Target, a UPF0033 domain-containing protein from Pseudoalteromonas: MLSAKQGNVNIMVEVDLRSLRCPQQFVQFKLALKRAQGDHRRLLLLLNTNTQEFTDIERYLKKQGLSYALQRQPSFYRLIVEI

Starting minibinder: PSVTITINGKSIEISEDEELTERSIKNRIKDIVAGEGFNGNVQAQAESEEERRLIRRIMRVIRRLLTNWDDDEEDSDVEEALLSLWLALWRAVN

A model of the two together, with the target as the first chain:
Amino acid sequence: MLSAKQGNVNIMVEVDLRSLRCPQQFVQFKLALKRAQGDHRRLLLLLNTNTQEFTDIERYLKKQGLSYALQRQPSFYRLIVEI
Amino acid sequence: PSVTITINGKSIEISEDEELTERSIKNRIKDIVAGEGFNGNVQAQAESEEERRLIRRIMRVIRRLLTNWDDDEEDSDVEEALLSLWLALWRAVN
């Protein structure tokens, strides 16, 4: 689905999900993804270190064929989704 | 028991005796957003434990819809309304 607008390819949509648990975390992730796709921008998620809680997010991204990178930080994870 | 949900300023009532299916919930949301899309307005309240239990049933149905959602075949406004409704329901029971 094309929703192309010019100008914002380099700017990420950053959403902090560290305080959320499933299923609320997944719902907020989906809303953020919809906004990033609509703006044609990359999505940056901040996730807590409990990886079992964001397994559903990774499973969904793989199912949709979206490329992403997971980067471990000292007290959280960064998940960067290519749009 | 029944709960009243407001979406796009339009109120719908869902009772315990209603058939509560993915299709019935999706169709009600589709009808509400059909003309102008989703405007972001969702409200829900629960005043009793019976109402909270009904809301949790509704939330489970919506979660199944969203888990099975096909972005390529389904209406994005309906999806946004369902996501927003789920959050409003969550706040109503927590």

All structures and effects on binding below are computed predictions, plausible but not measured.

## Mutant 1: Leu87

The starting binder served as the first template and received histidine in place of Leu87, a helix 3 residue lying against target Val27 and Gln28. The prediction was for worse binding. The mutant could not be placed reliably on the target, perhaps because a polar ring suited the surface around Val27 poorly.

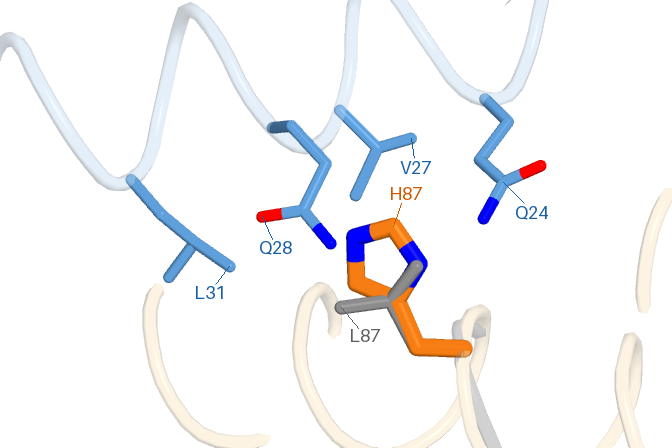
Histidine (orange) in place of Leu87 (gray), overlaid on the template's pose, with target Gln24, Val27, Gln28 and Leu31 (blue). Dashes in these pictures mark polar contacts in a single prediction; the text follows the consensus of the predictions, so the two can differ.

## Mutant 2: Glu79

Arginine was put in place of Glu79, which formed salt bridges from helix 3 to target Lys30 and Lys34. Compared with the template, this binder lost predicted affinity. No dependable pose emerged; reversing the charge probably turned attraction to the lysines into repulsion.

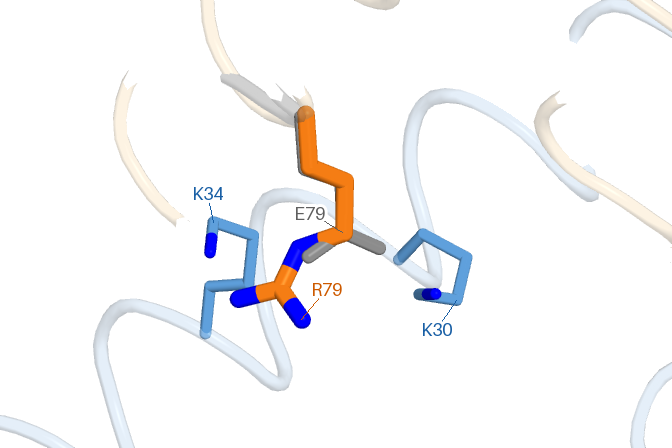
Arginine in place of Glu79, overlaid on the template's pose, with target Lys30 and Lys34.

## Mutant 3: Thr67

Methionine was introduced in place of Thr67, a helix 2 residue that grazed target Lys63. The mutation left the binder stronger in the prediction and was carried forward. The longer side chain reached target Phe26 and Asp56, probably burying more surface. Elsewhere, binder Trp69 gained a backbone hydrogen bond to target Gln64, while binder Asp71 lost its salt bridge to target Lys30.

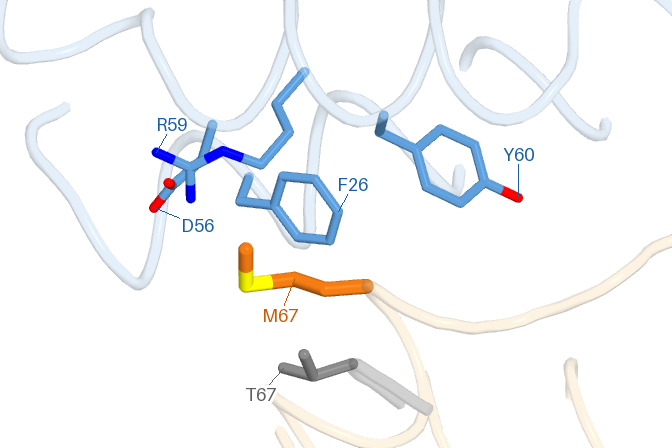
Methionine in place of Thr67, with target Phe26, Asp56, Arg59 and Tyr60.

## Mutant 4: Leu87

This mutant had arginine in place of Leu87, which now touched target Val27 and Leu31. The predicted outcome was little change in affinity, and leucine was retained. The binder shifted, bringing Arg87 against target Gln24 and helix 2 against target Cys22 and Pro23. The new packing may have offset the loss of polar bonds to target Lys34 and Gln64.

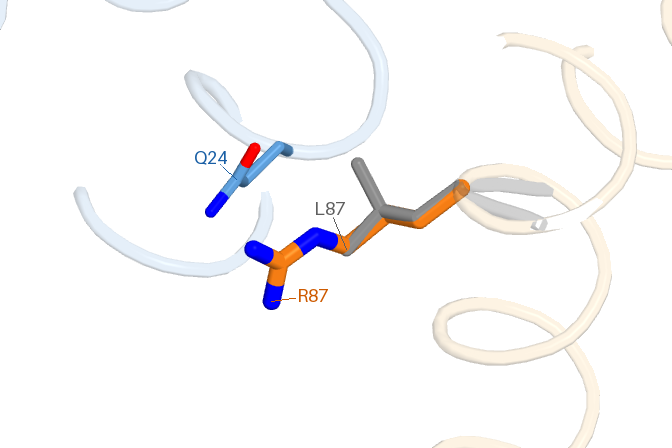
Arginine in place of Leu87, with target Gln24 and the template overlaid on the new pose.

## Mutant 5: Leu87

Glycine in place of Leu87 removed the side chain that met target Val27 and Leu31. This variant was predicted to be a weaker binder than the template. Gly87 made no lasting contact, and binder Ser76 lost its hydrogen bond to target Lys34. Lost packing and a more flexible helix could both have contributed.

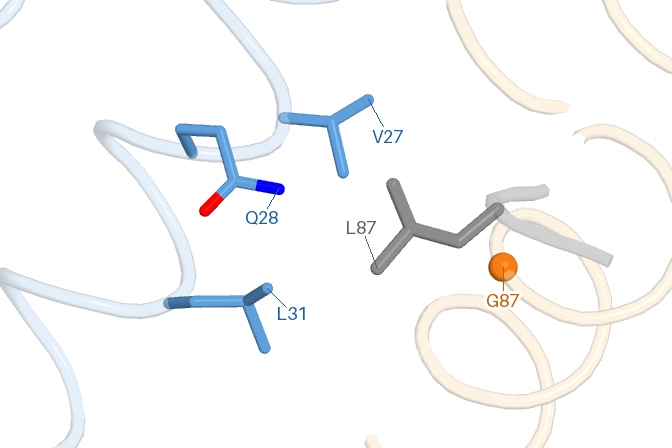
Glycine in place of Leu87, with target Val27, Gln28 and Leu31.

## Mutant 6: Leu66

Lysine was put in place of Leu66, which brushed target Phe26, Lys30 and Tyr60 from helix 2. The prediction was for far worse binding, and the pose was uncertain. A positive charge was probably costly between aromatic rings and beside another lysine.

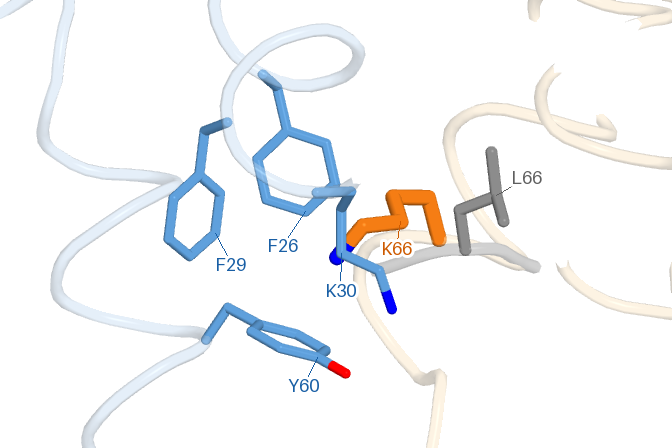
Lysine in place of Leu66, overlaid on the template's pose, with target Phe26, Phe29, Lys30 and Tyr60.

## Mutant 7: Arg63

Helix 2 received phenylalanine in place of Arg63, which touched target Pro23 and formed a salt bridge with target Asp56. Relative to the template, the mutant gained predicted affinity, and it became the new template. Phe63 rested on target Pro23 and Phe26, suggesting that nonpolar packing was worth more here than the salt bridge.

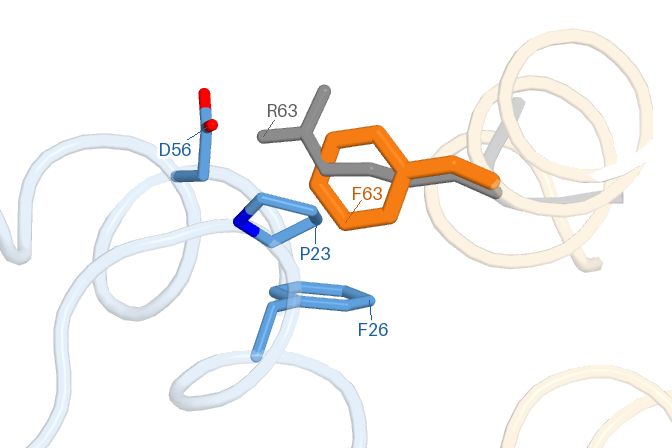
Phenylalanine in place of Arg63, with target Pro23, Phe26 and Asp56.

## Mutant 8: Leu66

Tryptophan was tried in place of Leu66, then in light contact with target Phe26, Val27, Lys30 and Tyr60. It left the binder far weaker in the prediction. Although the ring pressed against Phe26, Val27 and Lys30, hydrogen bonds to target Lys34, Tyr60 and Lys63 disappeared elsewhere. Its bulk may have kept the surrounding interface from seating properly.

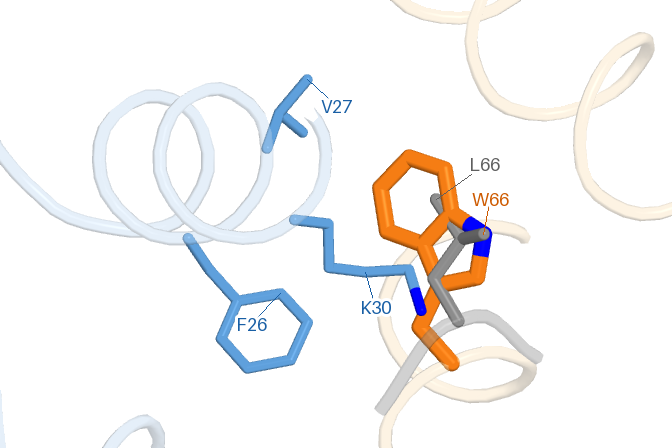
Tryptophan in place of Leu66, with target Phe26, Val27 and Lys30.

## Mutant 9: Met67

This mutant carried arginine in place of Met67, which lay against target Phe26 and Asp56. Predicted affinity was about the same, so methionine stayed. Arg67 formed a salt bridge with Asp56, and binder Asp71 regained its bridge to target Lys30. These pairings plausibly made up for the lost contact with Phe26.

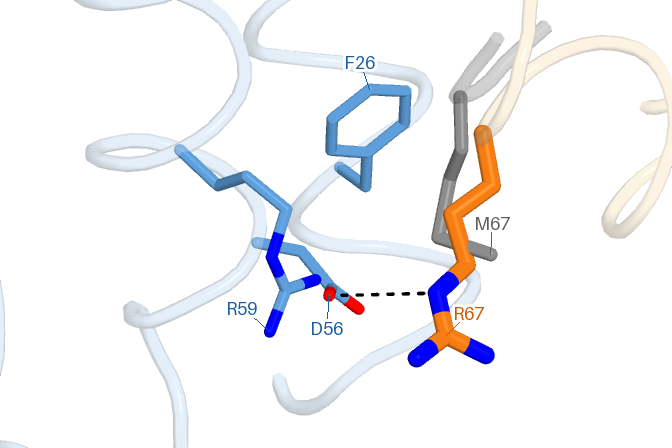
Arginine in place of Met67, with target Phe26, Asp56 and Arg59.

## Mutant 10: Leu87

Methionine was put in place of Leu87, whose packing partner in this template was target Val27. The variant was essentially no different in predicted binding and was not adopted. Met87 reached both Val27 and Leu31 of the target, but one flexible hydrophobic side chain apparently served as well as another.

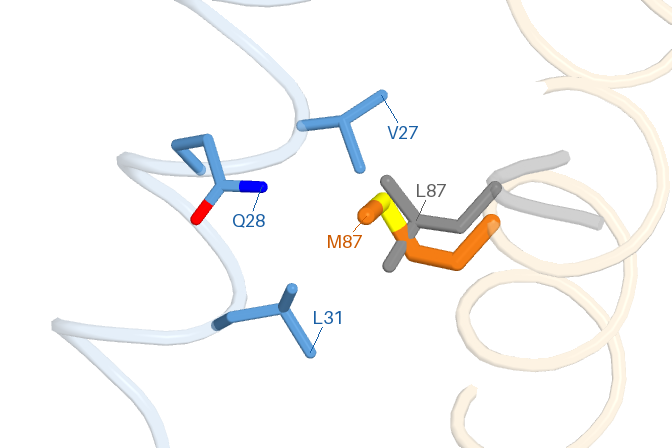
Methionine in place of Leu87, with target Val27, Gln28 and Leu31.

## Mutant 11: Phe63

Serine in place of Phe63 removed the ring that covered target Pro23 and Phe26. Binding was predicted to be worse. Ser63 touched only Pro23, and the binder shifted, gaining some contacts but losing backbone hydrogen bonds to target Lys63 and Gln64. Serine was probably too small and polar to anchor this patch.

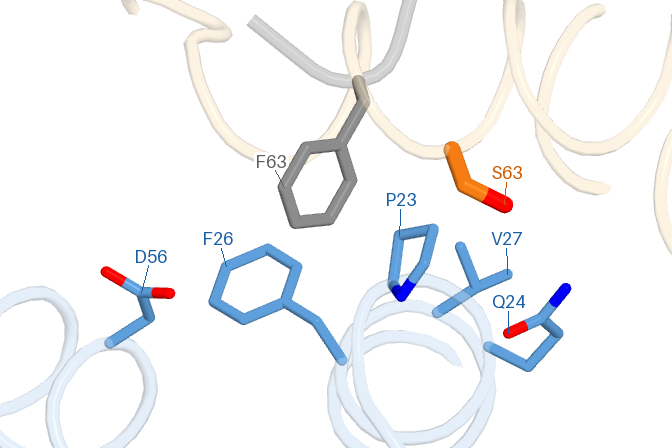
Serine in place of Phe63, with target Pro23, Phe26 and Val27.

## Mutant 12: Ile25

Lysine was introduced in place of Ile25, a helix 1 residue with no persistent target contact. Compared with the template, the binder showed a loss of predicted affinity. Lys25 did not engage the target either, so the contacts did not explain the result; an effect on the binder's own fold was possible.

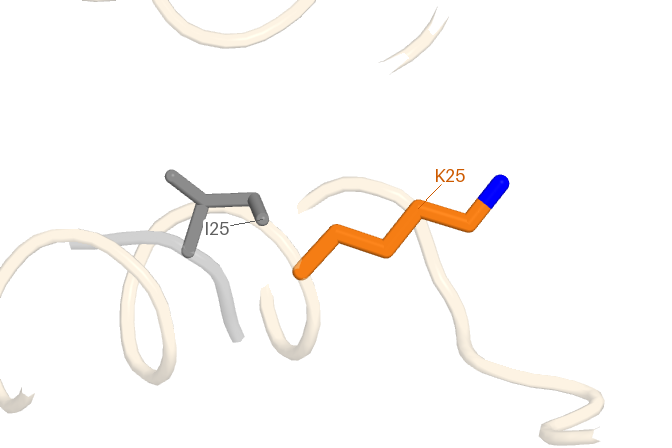
Lysine in place of Ile25, with the template overlaid on the new pose and no target residue nearby.

## Mutant 13: Leu83

Helix 3 received isoleucine in place of Leu83, which sat against target Val27, Lys30 and Leu31. The mutation strengthened predicted binding and entered the template. Ile83 met target Lys30, Leu31 and Lys34, while binder Phe63 picked up Val27. Branching closer to the backbone may have given a snugger fit against the leucine and the lysines' hydrocarbon stems.

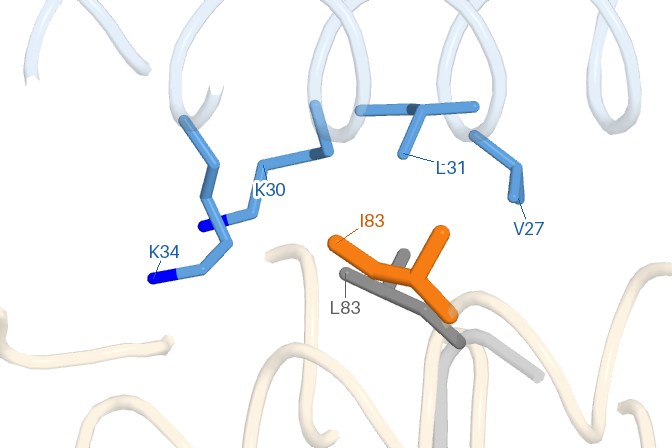
Isoleucine in place of Leu83, with target Val27, Lys30, Leu31 and Lys34.

## Mutant 14: Leu87

This mutant had glutamate in place of Leu87, which still touched target Val27. The predicted outcome was a large loss of affinity. Glu87 hydrogen-bonded to target Gln28, but neither it nor binder Phe63 packed against Val27, and binder Ser76 lost its bond to target Lys34. The new bond probably could not repay the cost of placing a carboxylate beside a nonpolar surface.

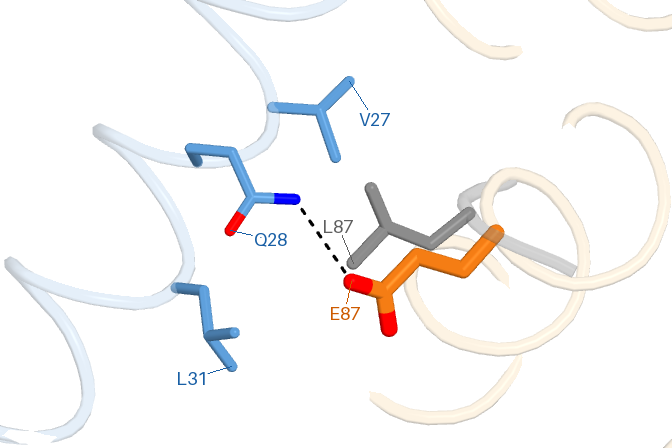
Glutamate in place of Leu87, with target Val27, Gln28 and Leu31.

## Mutant 15: Asp71

Tyrosine was put in place of Asp71, a loop residue that skimmed target Gln37, Tyr60 and Gln64. The variant roughly matched the template in predicted binding and was not kept. Tyr71 lay against target Leu33, Tyr60 and Gln64, and binder Leu66 gained a backbone hydrogen bond to target Lys30. Why these additions brought no benefit was unclear.

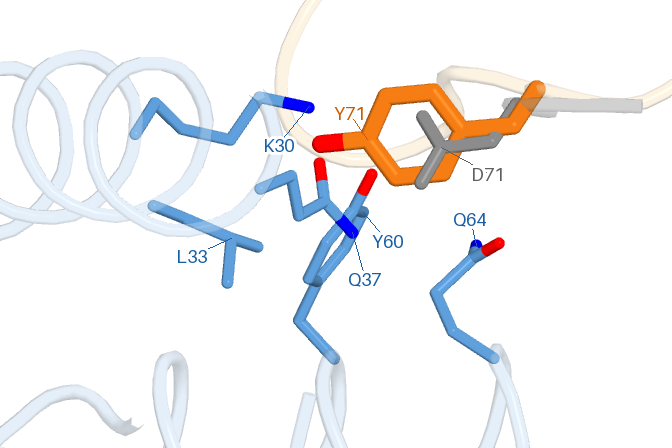
Tyrosine in place of Asp71, with target Leu33, Gln37, Tyr60 and Gln64.

## Mutant 16: Phe63

Isoleucine was tried in place of Phe63, which by then contacted target Pro23, Phe26 and Val27. The prediction was for no appreciable difference, and phenylalanine remained. Ile63 still covered Pro23 and Phe26, suggesting that hydrophobic bulk mattered more than aromaticity.

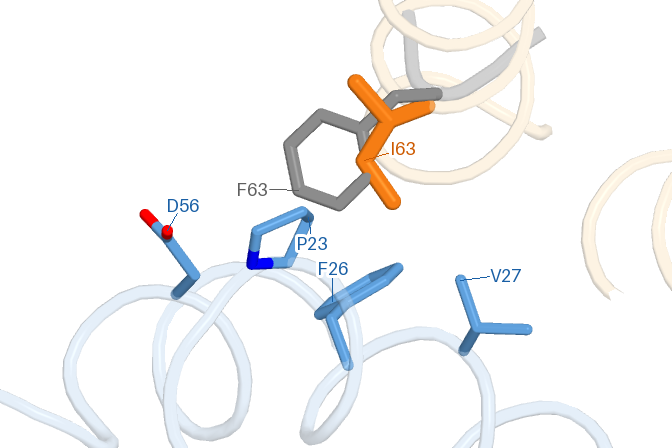
Isoleucine in place of Phe63, with target Pro23, Phe26, Val27 and Asp56.

## Final design and target preferences

The best design combined phenylalanine in place of Arg63, methionine in place of Thr67 and isoleucine in place of Leu83. It was predicted to bind far better than the starting binder, with a confidently modelled interface.

Final sequence: PSVTITINGKSIEISEDEELTERSIKNRIKDIVAGEGFNGNVQAQAESEEERRLIRRIMRVIFRLLMNWDDDEEDSDVEEALISLWLALWRAVN

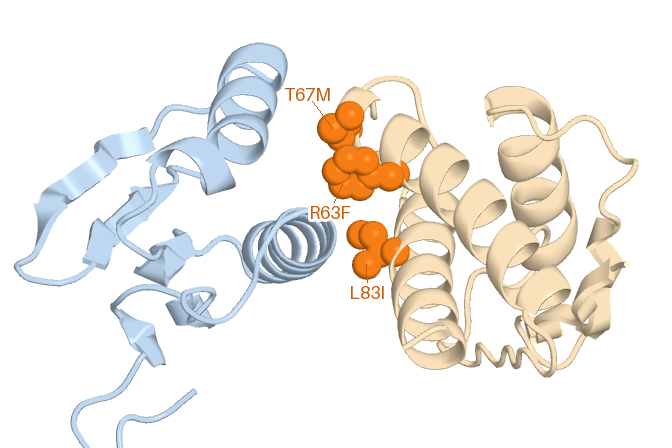
The final complex, with the target in pale blue, the binder in pale orange and side chains differing from the start as orange spheres.

On binder helix 2, the predictions favored a sizeable hydrophobic residue at position 63, phenylalanine or isoleucine, over target Pro23 and Phe26. They also favored leucine at 66, beside target Lys30, and a long side chain at 67, either methionine reaching target Phe26 or arginine pairing with target Asp56.

On helix 3, they favored glutamate at 79 for target Lys30 and Lys34, isoleucine at 83 against those lysines and Leu31, and leucine or methionine at 87 against target Val27. Arginine at 87 was tolerated with a shifted pose. Binder Trp86 and Trp90 packed around target Gln24, and binder Trp69 and Ser76 supplied hydrogen bonds, but none of these was varied.

The predictions argued most strongly against lysine or tryptophan at binder position 66 and glutamate at 87. They also disfavored histidine or glycine at 87, serine at 63, arginine at 79 and, away from the interface, lysine at 25.